# Fitting an antibody Fv to an aromatic surface of PPT2

This site on human lysosomal thioesterase PPT2 posed a problem of mixed chemistry. Tryptophan, phenylalanine and leucine side chains lay among polar loops, arginines and glutamates, so a binder had to cover greasy surface while leaving polar groups access to a partner or to water. The binding changes below, like the structures behind them, were a model's predictions rather than measurements.

Target sequence: SYKPVIVVHGLFDSSYSFRHLLEYINETHPGTVVTVLDLFDGRESLRPLWEQVQGFREAVVPIMAKAPQGVHLICYSQGGLVCRALLSVMDDHNVDSFISLSSPQMGQYGDTDYLKWLFPTSMRSNLYRICYSPWGQEFSICNYWHDPHHDDLYLNASSFLALINGERDHPNATVWRKNFLRVGHLVLIGGPDDGVITPWQSSFFGFYDANETVLEMEEQLVYLRDSFGLKTLLARGAIVRCPMAGISHTAWHSNRTLYETCIEPWLS

Starting Fv: VH: QVQLVQSGAEVKKPGSSVKVSCKASGGTFSYYAISWVRQAPGQGLEYLGMIIPMGGIARYNEKFKGRVTITADKSTSTAYMELSSLRSEDTAVYYCARGPAFTDDNEGYFDYWGQGTMVTVSS VL: DVVMTQSPLSLPVTLGQPASISCRSSQSLVYRDANTYLYWFQQRPGQSPRRLIYKVSNLDSGVPDRFSGSGSGTDFTLKISRVEAEDVGVYYCMQATHRPYTFGQGTKLEIK

This is the structural model for those sequences.
């Protein structure tokens, strides 16, 4: 029988968005128990990410307890950051495949329609003034805002991303790294036509330098210092990179070819 | 030029609830939180919570969790604060105040205040 | 909660003389973005509070330049260089670095 699958949605999202993904899993892995977590839906997805991590932790504990052989996580967009933090804070997780579906793992530096809706007077070059304030950090999107032109503010003020990446000192950093390294596989999915994740290479732990030149994962300080285990995972052959062109941000969980190529092989 | 105009005084019995309105004019309603602060007679100021107009997200002082509900209606540029299970110690003037600002300069924090609404709780 | 302690609580001042109000916080008010979210408000008798100073030392528009703010970390001061009759009221400091936002107990300024 197949390991249970837990699905974690993204910003302004809900469990309904994954109906096609559920169909694909049922067709290729019949009998698989799939739970799409129905927490922090819609506007509630704007709540601070640490609050979301705590809520999702409470929801996954009984599922993992019933599946001693392990579970798989499929985590979409903002949900991929929730899941990575989950794997860091849980010393007893039994996750085999962590499938990160177009998630801003190294942060976000993009003007999107929903950012213009939230902050209509601000451009990405100025959002650091809002996002790195105490009240800006009350918004989930600001928890992973990563302005490459104000890296000192990011490093000091980010309440979430700089901590889970090990970019700012934290007393739990060693334990978080140990916990994250217990995952069997890290499957990174994303692509150049996403249109929302900026740079799209953030889904593969790449990000801008101060000149907005993208440095790939292996060029990042967090990789080189192995701050939370990326270098160790790559050395074990546990990191799978599955880029796919031609898929927009909202289509990752409803594209059959993407599922068959990037997701299906990891749902043992 | 920014104005915050509140609803009128209320007299309430213990155990009931009160809903105070705060209408904003002369500025951009959706760029600022509306915060609520109260002042018991002869006492200082106490923060209750705020409504963040983008997203309709309320944040509360934990002391009042479960008794305070803060909402907003963008179409009328009006914020509301409802306090339930009223006690005599809830007798106070309730103020709305603008801020924090969710703009690039982020300097608008309690920069404009409503005129206050007296709520008296007596049996 | 961060406790904000004002001193003195009552401040009688001779017209034309300086006044100084102290505000101390139980925790540092320096946030991770290097800003200090400390504010001063004036409440004249029978009126709503009015913001005087934002972020320690920045004077609001329309506030006379005889008002000034200073301080860092946990210790802050509001000064009035020459007290005028219109300055009568209660002065509050407030911090917004930590949740919940908290106010000092107030300093009542009176002309003696």
């Amino acid at each position: 029988s197949y390991k249970p699958v837990i699905v974690v949605h993204g910003l302004f999202d809900s469990s309904y968005s994954f109906r096609h993904l559920l169909e694909y899993i049922n067709e290729t892995h019949p009998g698989t128990v799939v739970t799409v977590l129905d927490l922090f839906d819609g506007r509630e997805s704007l709540r601070p990410l640490w609050e979301q991590v705590q809520g999702f932790r409470e929801a996954v504990v009984p599922i993992m307890a019933k599946a001693p052989q392990g579970v798989h996580l499929i985590c979409y967009s903002q949900g991929g950051l929730v899941c990575r933090a989950l794997l860091s804070v849980m010393d007893d997780h039994n996750v085999d495949s962590f499938i990160s579906l177009s998630s801003p793992q190294m942060g976000q530096y993009g003007d999107t329609d929903y950012l213009k809706w939230l902050f209509p007077t601000s451009m990405r070059s100025n959002l650091y003034r809002i996002c790195y304030s105490p009240w800006g950090q009350e918004f989930s999107i600001c928890n992973y805002w990563h302005d490459p032109h104000h890296d000192d503010l990011y490093l000091n003020a980010s309440s979430f991303l700089a901590l889970i990446n090990g970019e700012r000192d934290h007393p739990n950093a060693t334990v978080w790294r140990k916990n994250f390294l217990r995952v069997g596989h890290l499957v990174l999915i994303g692509g150049p036509d996403d249109g929302v994740i900026t740079p799209w290479q953030s889904s593969f732990f790449g990000f801008y330098d101060a000149n907005e030149t993208v440095l790939e994962m292996e060029e990042q300080l967090v990789y080189l210092r192995d701050s939370f285990g990326l270098k160790t995972l790559l050395a074990r052959g546990a990191i799978v990179r599955c880029p796919m062109a031609g898929i927009s941000h909202t289509a990752w969980h409803s594209n059959r070819t993407l599922y068959e190529t990037c997701i299906e092989p990891w749902l043992s | 030029q920014v104005q915050l105009v509140q609803s009128g005084a209320e007299v309430k019995k213990p155990g009931s609830s009160v809903k105070v309105s705060c209408k904003a004019s002369g500025g951009t309603f959706s760029y600022y939180a509306i915060s609520w602060v109260r002042q018991a007679p002869g006492q200082g100021l106490e923060y209750l919570g705020m409504i963040i107009p983008m997203g309709g997200i309320a944040r509360y002082n934990e002391k009042f969790k479960g008794r305070v509900t803060i909402t907003a209606d963008k179409s009328t540029s009006t914020a509301y604060m409802e306090l339930s299970s009223l006690r005599s110690e809830d007798t106070a003037v309730y103020y709305c105040a603008r801020g924090p600002a969710f703009t690039d300069d982020n300097e608008g924090y309690f920069d404009y205040w409503g005129q206050g609404t007296m709520v008296t709780v007596s049996s | 909660d961060v406790v904000m302690t004002q001193s003195p609580l009552s401040l009688p001042v001779t017209l034309g003389q300086p006044a100084s109000i102290s505000c101390r916080s139980s925790q540092s008010l320096v946030y991770r973005d290097a800003n200090t979210y400390l504010y001063w408000f004036q409440q004249r008798p029978g009126q709503s509070p009015r913001r005087l100073i934002y972020k320690v030392s920045n004077l609001d528009s329309g506030v006379p330049d005889r008002f000034s703010g200073s301080g860092s970390g946990t210790d802050f001061t509001l000064k009035i260089s020459r007290v005028e009759a219109e300055d009568v009221g209660v002065y509050y400091c407030m911090q917004a670095t930590h949740r919940p936002y908290t106010f000092g107990q107030g300093t009542k300024l009176e002309i003696k």

Binder residues carry VH or VL, and unprefixed residues belong to PPT2. Numbering is sequential along each chain and follows no antibody scheme. The starting Fv served as the first running best.

## 1. VH T103L and VH N106M

Next to the running best, the mutant with VH T103L and VH N106M in CDR-H3 was predicted to bind about equally well. The leucine, like the threonine before it, only grazed the target around Thr121 and Ile130. The methionine traded a hydrogen bond to the Arg129 backbone for packing against Ser133 and Trp135, perhaps an even exchange. Neither mutation was kept.

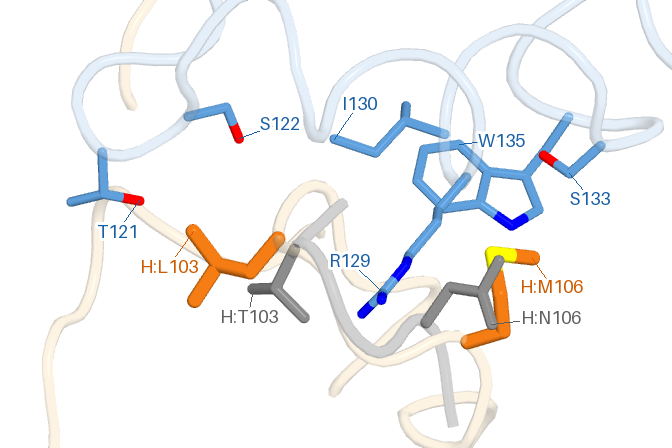
VH T103L and VH N106M, with old side chains gray, new ones orange, and target residues including Thr121, Arg129, Ser133 and Trp135 blue. Here and below, any dashes link polar atoms that lie close in one sampled model; some don't hold up in repeat predictions, and the text doesn't count them.

## 2. VH D104H and VL Y37L

With VH D104H in CDR-H3 and VL Y37L in CDR-L1, computed binding came out far weaker. The aspartate had rested against Asn126 and the tyrosine against Pro134. The mutant could not be placed reliably on PPT2, so its contacts offered no explanation, and neither mutation could be blamed alone. Both were dropped.

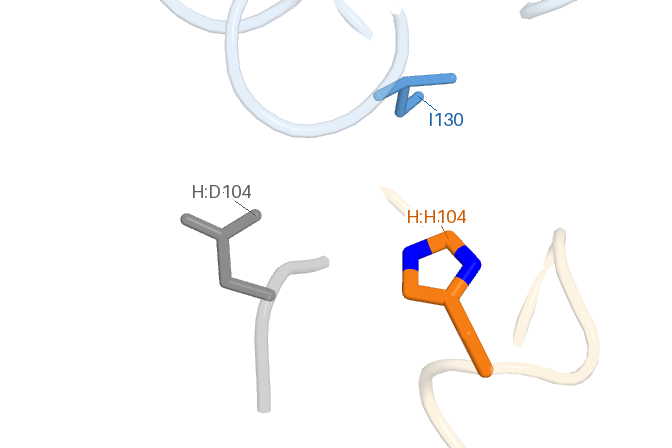
VH D104H near Ile130, with the old binder laid onto the new pose.

## 3. VH N106Y and VL Y31M

Next came VH N106Y with VL Y31M, a pair that greatly worsened predicted binding. It replaced both the asparagine bonded to the Arg129 backbone and the CDR-L1 ring covering Ser133 and Pro134. Aromatic rings stack well on proline, so that loss may have mattered, but the modelled complex was too uncertain to tell. The starting Fv remained the running best.

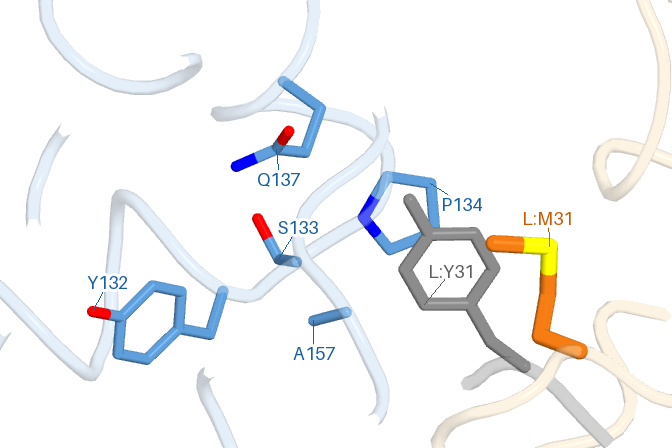
VL Y31M beside Tyr132, Ser133, Pro134, Gln137 and Ala157.

## 4. VH G55F and VH N106W

Per the model, VH G55F with VH N106W probably boosted affinity by a large margin. In CDR-H2, the glycine had only brushed Arg43 and Trp117, whereas phenylalanine reached a hydrophobic cluster of Leu46, Leu118 and Phe139. In CDR-H3, tryptophan gave up the hydrogen bond to Arg129 and lay against Ser133. Burying more nonpolar surface plausibly drove the gain, though the credit could not be divided. This double mutant became the running best.

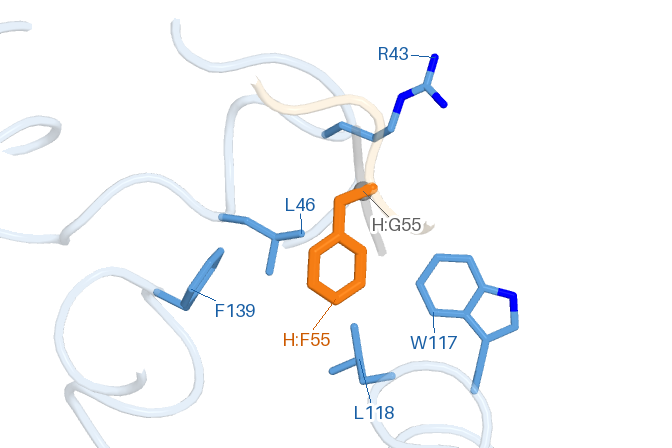
VH G55F among Arg43, Leu46, Trp117, Leu118 and Phe139.

## 5. VH A101N

With VH A101N in place, the binder underperformed the running best in the prediction. VH Ala101, in CDR-H3, had hydrogen-bonded to Trp135 through its backbone. Asparagine kept only a glancing contact, and neighbouring VH Phe102 also came off Trp135. New backbone bonds from VH Thr103 to Thr121 and Ser122 apparently did not compensate, and alanine stayed.

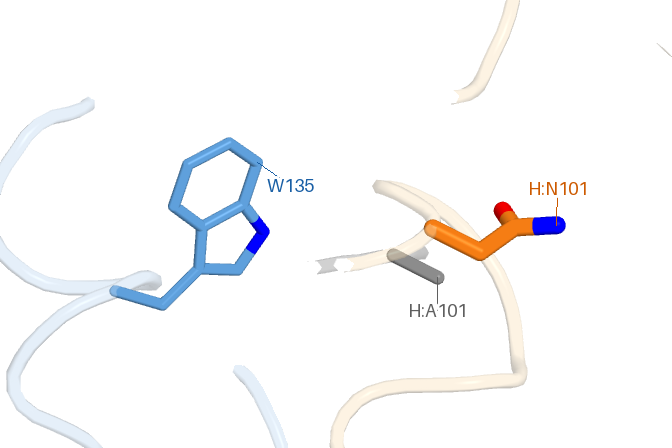
VH A101N beside Trp135.

## 6. VH A101V

As for VH A101V, the mutant was predicted to bind far more loosely. Valine pressed against Ile130 and Trp135, and its backbone bonded to Ser133 instead of Trp135. The binder shifted, separating VH Tyr31 from Pro120 and VH Phe55 from Leu46. The branched side chain seemed to fit only at the expense of contacts elsewhere, and it was discarded.

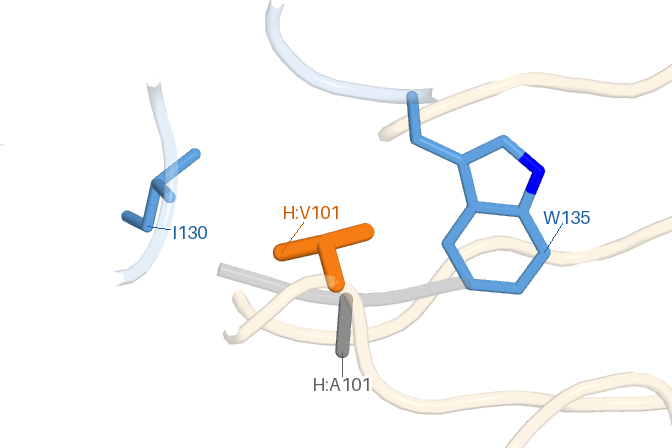
VH A101V near Ile130 and Trp135, with the old binder superimposed on the new pose.

## 7. VH A101G

Compared with the running best, the VH A101G mutant was predicted to bind better. Glycine preserved the backbone bond to Trp135, while Thr121 gained packing from VH Thr103 and a backbone hydrogen bond from VH Asp104. Removing the methyl group may have given CDR-H3 the room or flexibility to settle against the target. The mutation was carried forward.

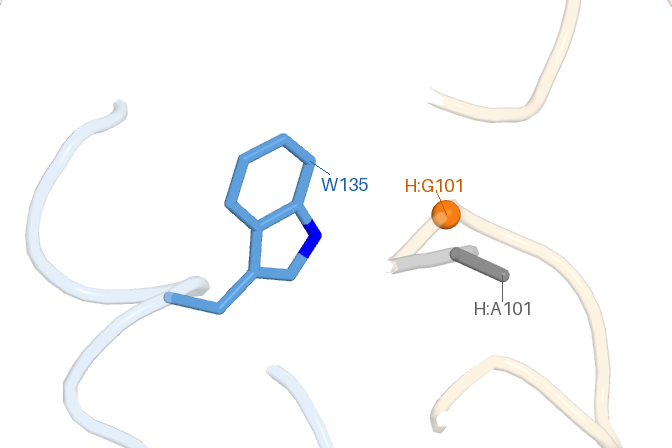
VH A101G beside Trp135.

## 8. VH M50T

With VH M50T in CDR-H2, modelled binding came out weaker. Threonine still touched Trp135, as methionine had, but that tryptophan lost its hydrogen bond with VH Gly101 and its packing with VH Phe102. The shorter, more polar side chain probably supported this arrangement less well. The running best was unchanged.

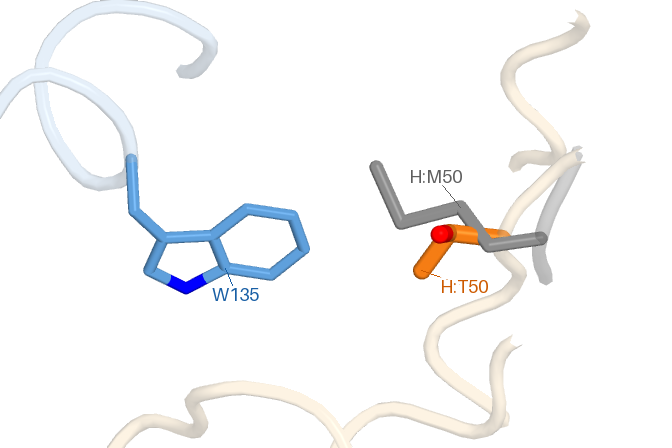
VH M50T next to Trp135.

## 9. VL D33L

The CDR-L1 mutation VL D33L sharply worsened predicted binding. Aspartate had made only faint contact with Tyr132, Ser133, Pro134, Leu153 and Ala157. Leucine settled against Asn156, while CDR-H3 lost hydrogen bonds to Thr121 and Ser122. The aspartate may therefore have helped indirectly, by positioning the loops, and it was retained.

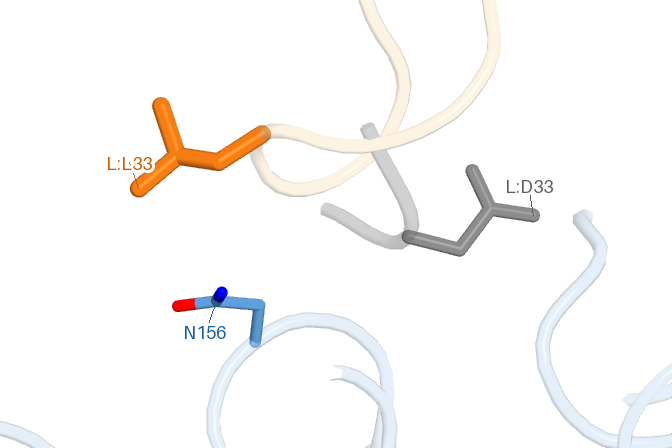
VL D33L near Asn156, with the old binder overlaid on the new pose.

## 10. VL Y31V

According to the model, VL Y31V probably lowered affinity. Tyrosine had spanned Ser133 and Pro134, but valine covered only the proline. The salt bridge from VH Arg59 to Glu138 also disappeared. A broad ring appeared to suit this target loop better than a short branched group, and tyrosine stayed.

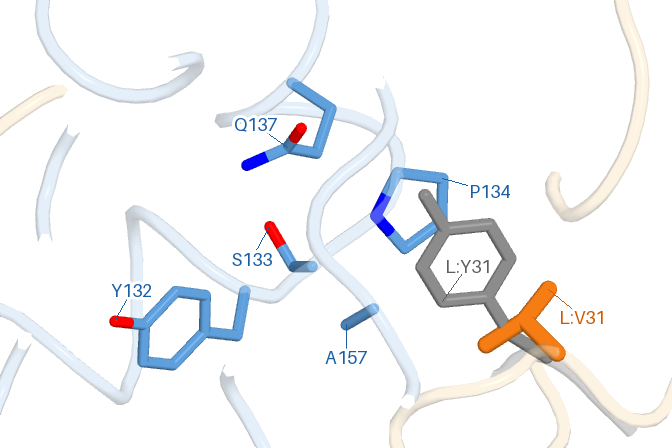
VL Y31V beside Tyr132, Ser133, Pro134, Gln137 and Ala157.

## 11. VH M50W

With VH M50W in place, the binder slightly outperformed the running best in predicted binding. Tryptophan maintained methionine's contact with Trp135 and extended to Phe139, and the backbone of VH Ala58 gained a hydrogen bond to Arg47. The larger ring plausibly fitted the two target aromatics a little more fully. This mutant became the running best.

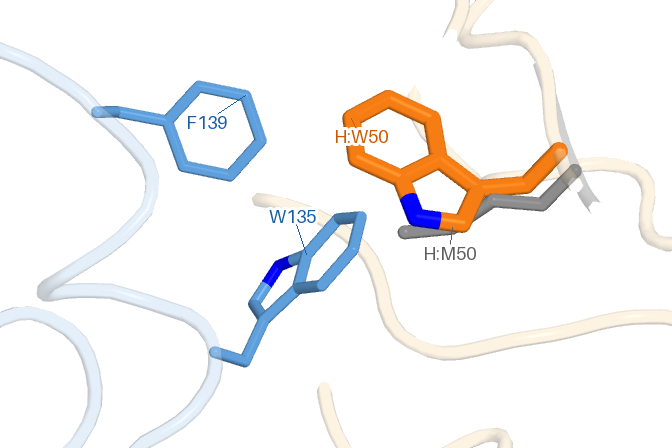
VH M50W with Trp135 and Phe139.

## 12. VH G101N

In the case of VH G101N, the binder was expected to hold PPT2 far more loosely. Asparagine again forfeited the backbone bond to Trp135 and scarcely met that residue. VH Trp50 lost Phe139, and VH Tyr31 lost its contacts with Trp117 and Pro120. This supported the inference that the position had little room for a side chain, and glycine was kept.

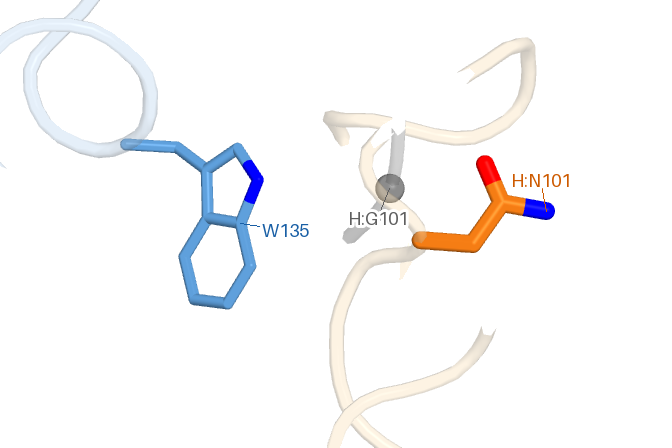
VH G101N beside Trp135.

## 13. VL D33S

With VL D33S, computed binding came out weaker than for the running best. Serine exchanged aspartate's light contacts for a marginal one with Asn156, while VH Tyr31 and VH Phe55 both lost their hold on Trp117. Since a small polar residue also fell short, the carboxylate itself may have mattered, although the direct contacts did not show why. Aspartate stayed.

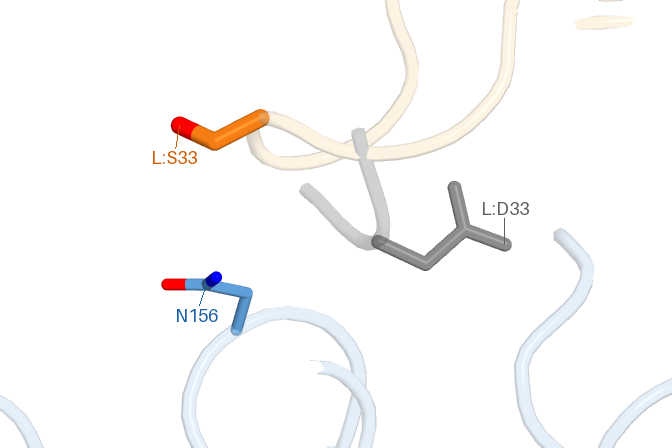
VL D33S near Asn156, with the old binder laid onto the new pose.

## 14. VL R32Y

The CDR-L1 mutation VL R32Y left predicted binding about the same. Both side chains lay against Asn156 and Ala157. Tyrosine removed a positive charge close to Arg168 but also lost arginine's hydrogen bond to the Asn156 backbone, and the effects may have cancelled. The mutation was not adopted.

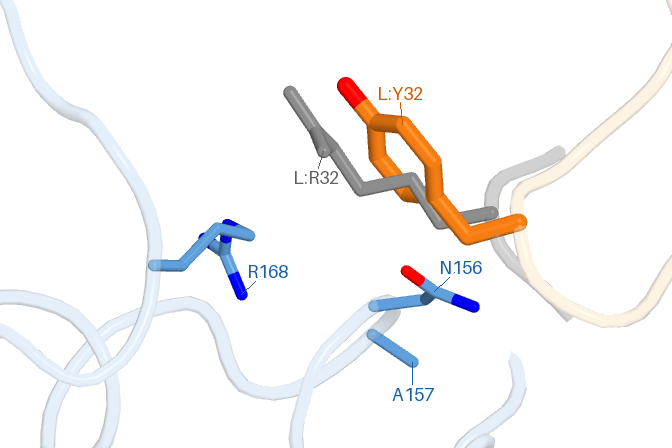
VL R32Y with Asn156, Ala157 and Arg168.

## What PPT2 wanted from a binder

The best design overall was mutant 11, carrying VH M50W, G55F, A101G and N106W with an unchanged VL. It was predicted to bind far better than the start, and its interface was modelled with confidence.

Final Fv: VH: QVQLVQSGAEVKKPGSSVKVSCKASGGTFSYYAISWVRQAPGQGLEYLGWIIPMFGIARYNEKFKGRVTITADKSTSTAYMELSSLRSEDTAVYYCARGPGFTDDWEGYFDYWGQGTMVTVSS VL: DVVMTQSPLSLPVTLGQPASISCRSSQSLVYRDANTYLYWFQQRPGQSPRRLIYKVSNLDSGVPDRFSGSGSGTDFTLKISRVEAEDVGVYYCMQATHRPYTFGQGTKLEIK

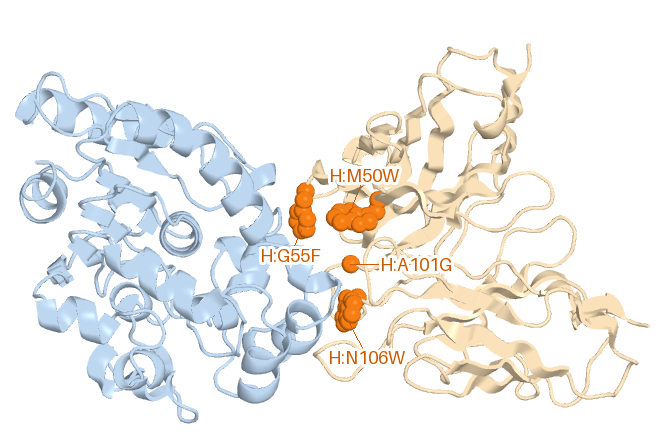
The whole final complex, with PPT2 pale blue, the binder pale orange and side chains that differ from the start as orange spheres.

The predictions favored an aromatic interface centred on Trp135. VH Trp50 and VH Phe102 met both Trp135 and Phe139, VH Trp106 covered Arg129, Ile130, Ser133 and Trp135, and VH Phe55 engaged Leu46, Trp117 and Leu118. The last two were introduced together, so their separate worth remained unknown. Amid these large rings, VH position 101 did best as glycine, with its backbone bonded to Trp135.

Around this core, the predictions favored tyrosine at VL position 31 and aspartate at VL position 33, while VL position 32 accepted arginine or tyrosine. VH Arg59 and VL Arg99 formed salt bridges with Glu138, though neither was varied. The choices to avoid, as modelled, were asparagine or valine at VH position 101, a short polar residue at VH position 50, loss of the VL Tyr31 ring, and replacement of VL Asp33, however slight its direct contacts looked.